The target was subunit F of an archaeal A-type ATP synthase, part of the enzyme's central stalk.

Target sequence: MEIGVVGRNMFTTGFRLVGVHKWFQVDDEVSSEQAVAQALKDREIGVLVIHDTEWQELEEKTQMHLNNSVHPTVIAIGAEVDDSLRDRIRTAVGVDLWK

Its binding site was largely hydrophobic, with strand residues such as I3, V47, I75 and I77, a helical stretch from M10 to V18, and a C-terminal segment from L85 to W98. The binder was a three-helix miniprotein of 93 residues.

Starting binder and first lead: NKIEKLKKKLKKKAEILLEEIEEMKEAVEEKAEEKDEELTEVVEDLLERAEKKVKTIKKNIKKSDDFSALEEYRLELRLIYDGVFGLVSAFLQ

Computed backbone of the complex, before any changes:
Amino acid sequence: MEIGVVGRNMFTTGFRLVGVHKWFQVDDEVSSEQAVAQALKDREIGVLVIHDTEWQELEEKTQMHLNNSVHPTVIAIGAEVDDSLRDRIRTAVGVDLWK
Amino acid sequence: NKIEKLKKKLKKKAEILLEEIEEMKEAVEEKAEEKDEELTEVVEDLLERAEKKVKTIKKNIKKSDDFSALEEYRLELRLIYDGVFGLVSAFLQ
Repeated sequence: MEIGVVGRNMFTTGFRLVGVHKWFQVDDEVSSEQAVAQALKDREIGVLVIHDTEWQELEEKTQMHLNNSVHPTVIAIGAEVDDSLRDRIRTAVGVDLWK
Repeated sequence: NKIEKLKKKLKKKAEILLEEIEEMKEAVEEKAEEKDEELTEVVEDLLERAEKKVKTIKKNIKKSDDFSALEEYRLELRLIYDGVFGLVSAFLQ
């Protein structure tokens, strides 16, 4: 099982830096729908990560399909929104590195 | 010297990021029994890879005498953080 990533360049670069090699870049020539369609053709991808911005660009039918998908398991993530995780880290580490 | 000041700042950011990754690993471990096993393994593996990469970046910061390279390392640390923080946040929900 492998992880695949859909998003714009900076988002996919972060995952490429940590060894993700299945990435599907969205840009002016490749839409979010097209990138997702390409990712879904790869049967080795068991977890598909998509940035919330690109998720919001998908048609409702596509979003419903992805929400119901078991393989891959699809996860939409935002830039930074989980205050409870951030608070946990701040308490344990003692600083807020990025805010 | 300006380069040495930047290196010291970035080394500290890398060290803090390593501590944050360790805390994220602990958070994932605590939730693991409530989550799909394969998803948990993917997230844990990515956190291990992120830790390894940050350690490599930290070494590269120490060796560098080039502002351009140091600014690239700064960006890499931020992109790694954004990716793993986002993924762990989603996993914990």

All structures and effects described here are unverified predictions from a structural model, not measurements.

## Mutant 1

E76D+G86H+L87I altered helix 3, where E76 met target L17 and both G86 and L87 grazed target I77. As a result, much predicted affinity was lost. H86 and I87 engaged I77, but binder L46 and A50 left target V18, suggesting that the reshaped helix unseated its neighbor.

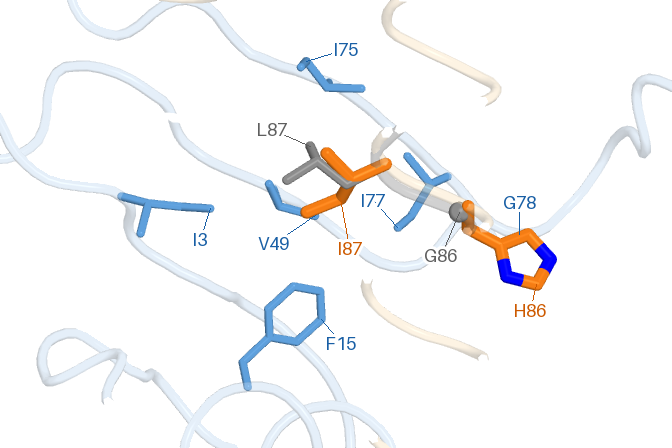
L87I and G86H near target F15, V49 and I77, with old side chains gray, new ones orange and target residues blue. Throughout, dashed lines are the polar contacts of just the one model drawn; some don't hold up in repeat predictions, and the text doesn't count them.

## Mutant 2

In E20I+E30R+R78K+Q93L, E20 had lain against target I89, V93 and L97, E30 had paired with target R88, R78 had met target W98, and Q93 had brushed target D82. Modeling suggested that the binder lost affinity relative to the current lead. I20 gave up V93, and R30 lost the salt bridge, plausibly because like charges repel.

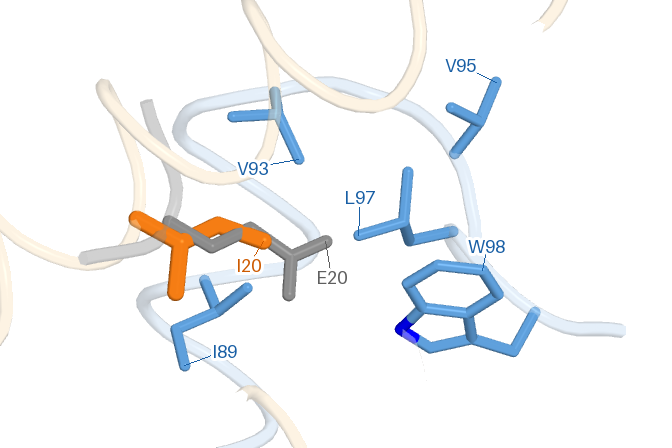
E20I beside target I89, V93 and L97.

## Mutant 3

L46I+K52R+L79V+I80L changed the unengaged K52 and three residues facing the target's M10–V18 helix. The predicted effect on binding was strongly negative. I46 lost target F15, V79 traded target M10 and T13 for G14, and L80 lost target L17. Side-chain shape probably mattered here, beyond hydrophobicity alone.

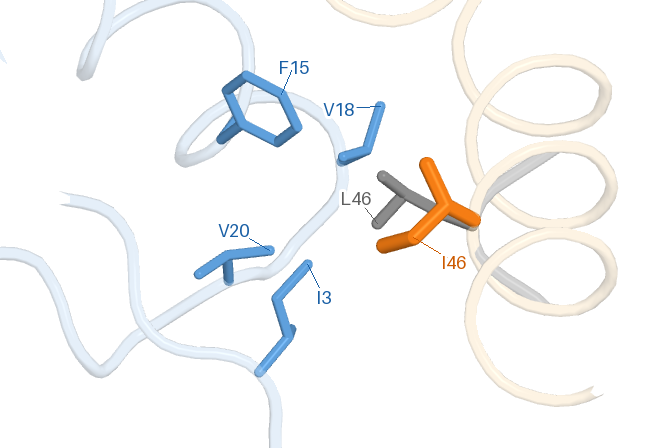
L46I among target I3, F15 and V18.

## Mutant 4

E20P+E38K+L39F+G86V replaced E20 at the target's C-terminal segment, E38 at its M1, L39 at its V47 and I75, and G86 near its I77. Predicted affinity was lost as a result. F39 gave up V47. P20 kept its partners, but binder K13 and I16 left target L97, perhaps because proline distorted helix 1.

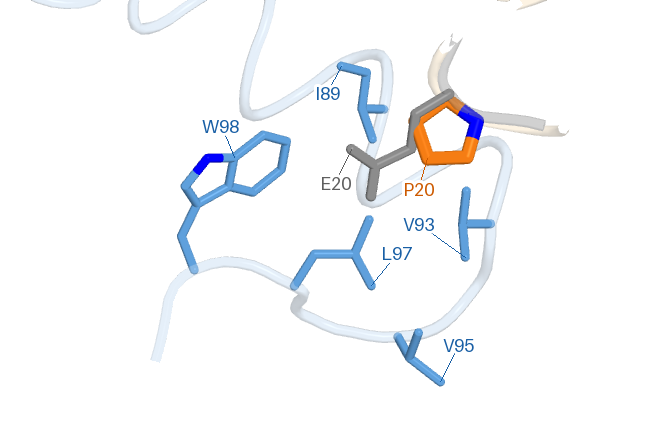
E20P beside target I89, V93 and L97.

## Mutant 5

Before E19P+E20K+A90Y, both glutamates touched target V93, and A90 skimmed target I75–I77. In the model, the binder lost affinity. Although K20 hydrogen-bonded to the backbone of target I89 and Y90 met I75 and I77, P19 disengaged and binder E23 stopped packing against target R88 and A92. Proline may again have disturbed the helix.

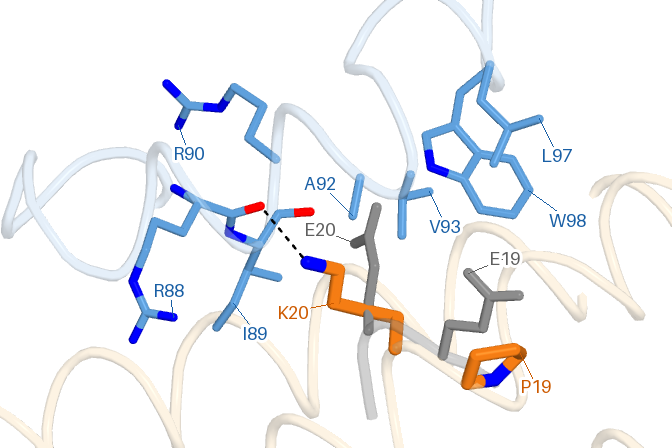
E20K and E19P near target R88, I89 and V93.

## Mutant 6

I16L+E19D+E20S+D82S changed three helix 1 residues covering target V93, V95 and L97, plus the unengaged D82. The computed effect on binding was neutral. L16 reached all three target residues while S20 made only light contact, so the leucine may have compensated, or the long E20 may have been dispensable.

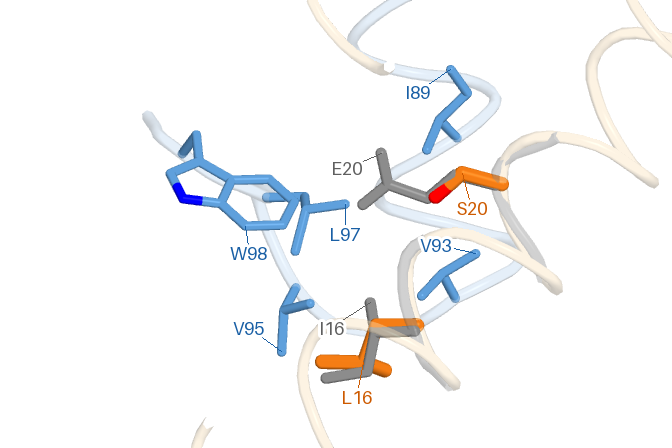
I16L and E20S against target V93, V95 and L97.

## Mutant 7

A50R+E76Y+L92K replaced the binder's contacts with target V18, L17 and L85, respectively. Predicted affinity fell sharply as a result. The model could not place the binder reliably, leaving no contacts to interpret. Bringing charged side chains against the nonpolar V18 and L85 was one plausible cost.

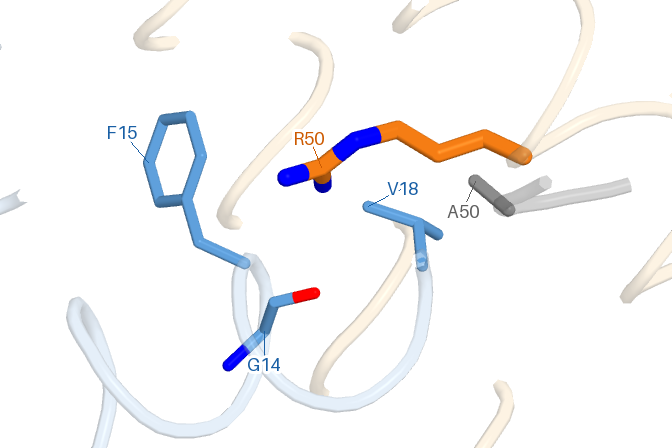
A50R near target G14, F15 and V18.

## Mutant 8

In E76D+L77P+S89A, E76 had touched target L17, L77 had met target W98, and S89 had grazed target D82 and L85. Modeling suggested a large loss of affinity. A89 reached target V81, but P77 left W98 and helix 1 shed contacts. Proline, which lacks a backbone hydrogen-bond donor, probably disrupted helix 3.

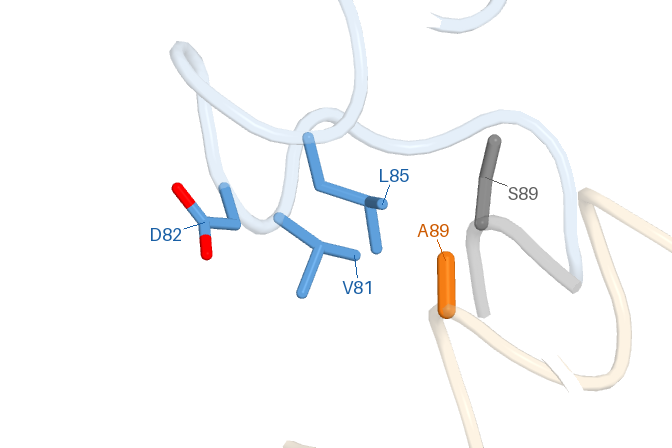
S89A near target V81, D82 and L85.

## Mutant 9

E30Y+L46F+D82H+Q93A altered the partner of target R88, the leucine against target F15 and V18, and two residues with little or no contact. The predicted effect on binding was strongly negative. F46 additionally reached target I3 and V20, but the salt bridge at position 30 vanished and binder I16 left target V95 and L97. The ring may have shifted the helices.

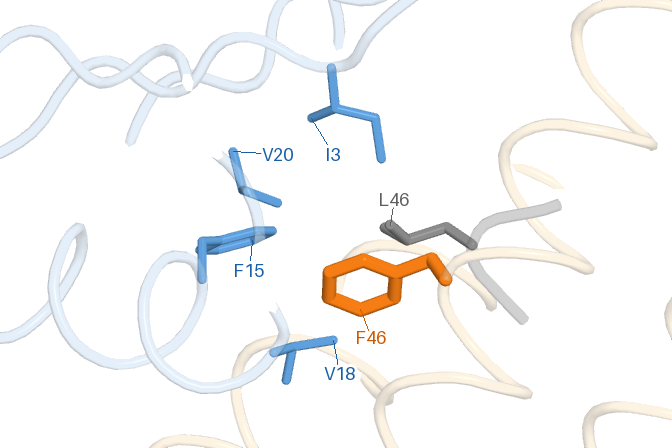
L46F among target I3, F15, V18 and V20.

## Mutant 10

K13M+E38I+G86M replaced residues at target L97, M1 and I77, respectively. As a result, predicted affinity was gained, and this mutant became the current lead. The binder shifted: M13 met target I89, L97 and W98, I38 stayed at M1, and M86 reached target E80. Binder K9 and L10 engaged the C-terminal segment as I16 withdrew. Flexible, uncharged methionine plausibly suited that greasy patch, although no mutation was tested alone.

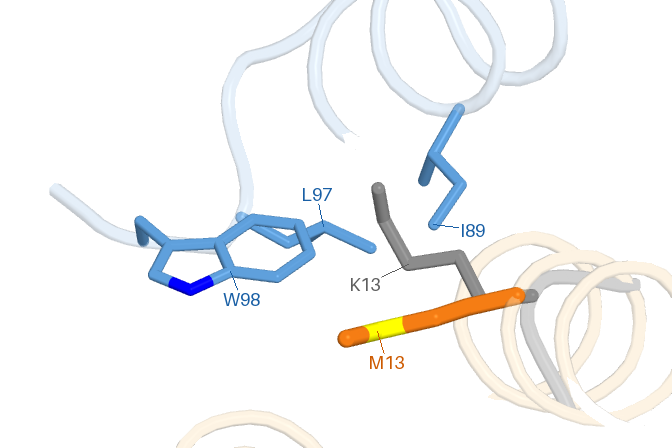
K13M near target I89, L97 and W98, with the old binder laid onto the new pose.

## Mutant 11

E19Y+L46F+R74E was built on the new lead, where E19 brushed target R88, L46 skimmed the F15 patch, and R74 hydrogen-bonded to the target backbone at L97 and K99. Modeling suggested that much affinity was lost. Y19 met target I89 and F46 engaged the patch, but E74 made no lasting contact and the binder moved. Glutamate could not donate arginine's hydrogen bonds, which probably contributed.

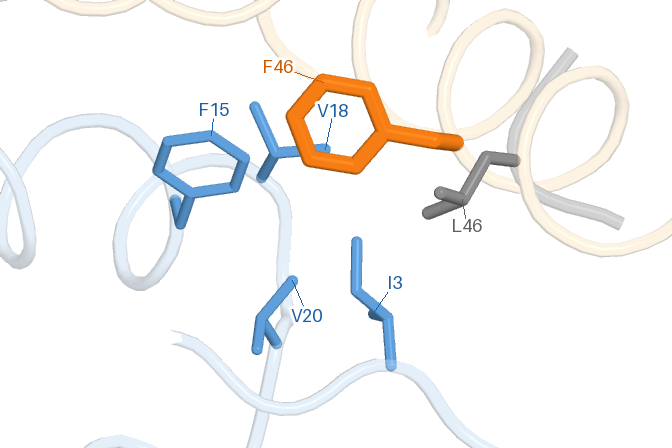
L46F beside target F15, V18 and V20.

## Mutant 12

Before R49Y+D82T+L87F, R49 lay along target V18 and bonded to the G19 backbone, D82 hydrogen-bonded to target W98, and L87 sat among target F15, V49, I75 and I77. The computed effect on binding was strongly negative. No trustworthy complex emerged, so lost hydrogen bonds and crowding by F87 remained conjectures.

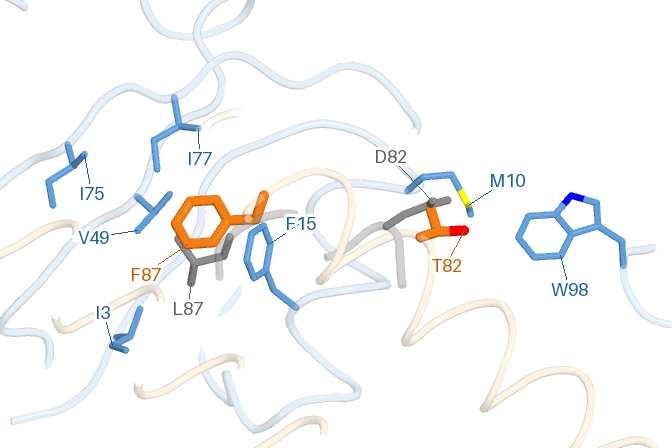
L87F and D82T with target F15, V49, I75, I77 and W98.

## Mutant 13

In E20N+R49L+K53P, E20 had formed a salt bridge with target R88, R49 had bonded to target G19, and K53 had touched target L17. Predicted affinity dropped steeply as a result. The binder moved, N20 met target I89, and L49 only grazed target V18. Both polar links were gone, and P53 may have kinked helix 2.

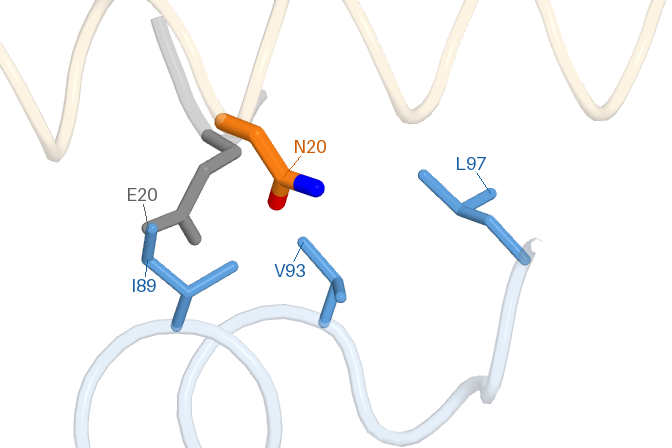
E20N near target I89, V93 and L97, with the old binder laid onto the new pose.

## Mutant 14

E20A+V42A+Y81F+S89N changed E20 at target L85 and R88, V42 at target I3 and V47, Y81 at target L85 and W98, and the unengaged S89. In the model, the binder gained affinity, making this the current lead. It shifted again, returning binder I16 to target V93, V95 and L97. F81 met L97 and W98, N89 reached L85, and A42 kept its partners. The small A20 and the less polar F81 may together have let the hydrophobic segment settle closer.

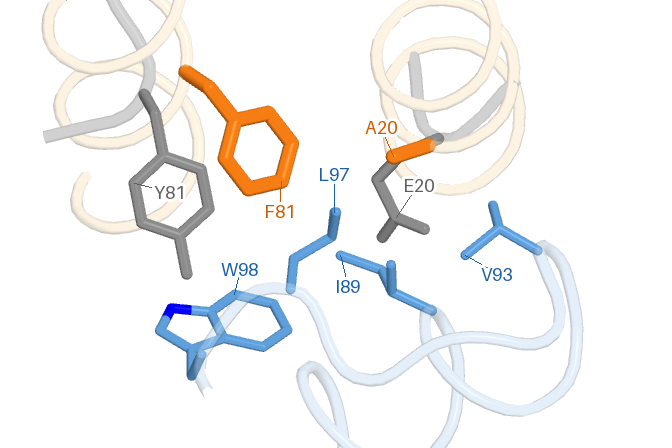
Y81F and E20A near target I89, L97 and W98, with the old binder laid onto the new pose.

## Mutant 15

I38K+E71R+G83A+A90G altered the unengaged E71, I38 loosely near target M1, G83 loosely near target F15, and A90 against target I75 and I77. The predicted effect on binding was neutral, and the current lead was kept. K38 bonded to the backbone of target V70 and A83 met target G14 and F15, gains perhaps offset by the looser contact of G90.

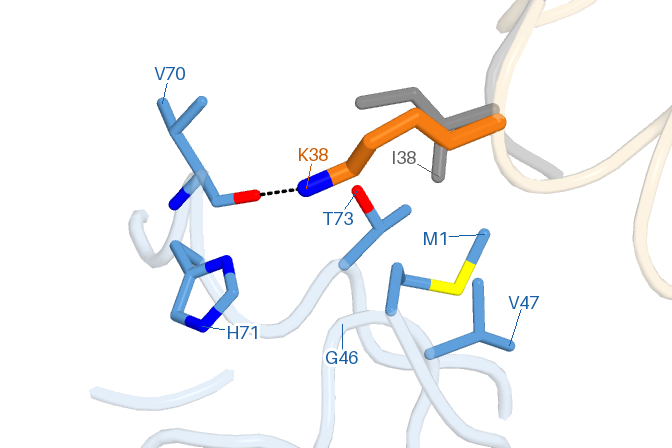
I38K near target M1, G46, V47 and V70.

## Mutant 16

E30L+L46Y+L87I replaced E30, paired with target R88, L46, against target I3 and F15, and L87, against target I77. As a result, much predicted affinity was lost. L30 forfeited the salt bridge, I87 traded I77 for F15, and binder A90 left target I75. Y46 added target V18 and V20, but its bulk may have disturbed the neighboring packing.

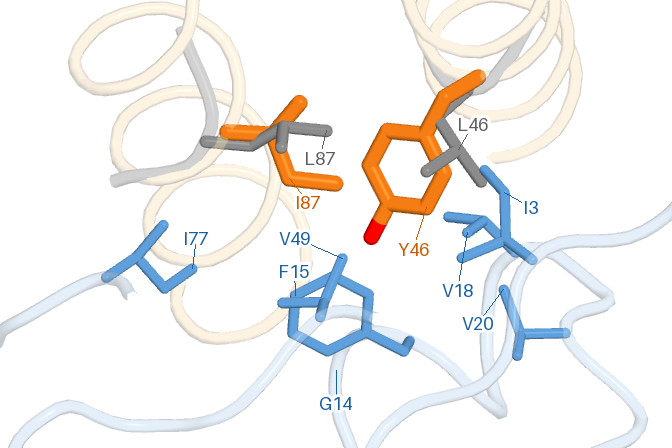
L46Y and L87I among target I3, F15, V18 and I77.

## What the predictions favor

The best design overall was mutant 14, which carried K13M+E20A+E38I+V42A+Y81F+G86M+S89N and had a confidently modeled interface.

Final binder: NKIEKLKKKLKKMAEILLEAIEEMKEAVEEKAEEKDEILTEAVEDLLERAEKKVKTIKKNIKKSDDFSALEEYRLELRLIFDGVFMLVNAFLQ

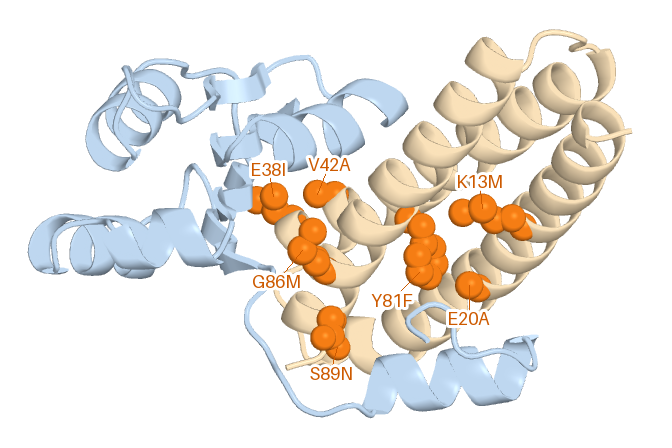
The final complex, target pale blue and binder pale orange, with side chains that differ from the start as orange spheres.

The predictions favored broad, well-fitted hydrophobic coverage. Binder I16, F81 and F85 covered the target's C-terminal segment, alongside a small alanine at 20. L46, L79 and I80 faced the target's M10–V18 helix, while L39, A42, M86, L87 and A90 lay against its strands. Polar anchors completed the interface: acidic E23 and E30 paired with target R88, and R49 and R78 bonded to the target backbone at G19 and L97.

Every mutant that put proline in a helix, or replaced E30, L46, R49, E76 or L87, was predicted to bind more weakly, even when a larger ring reached more of the target. Because mutations always came in groups, these preferences remained inferences. They argued for keeping the helices intact, retaining leucine at 46 and 87, and preserving the polar anchors.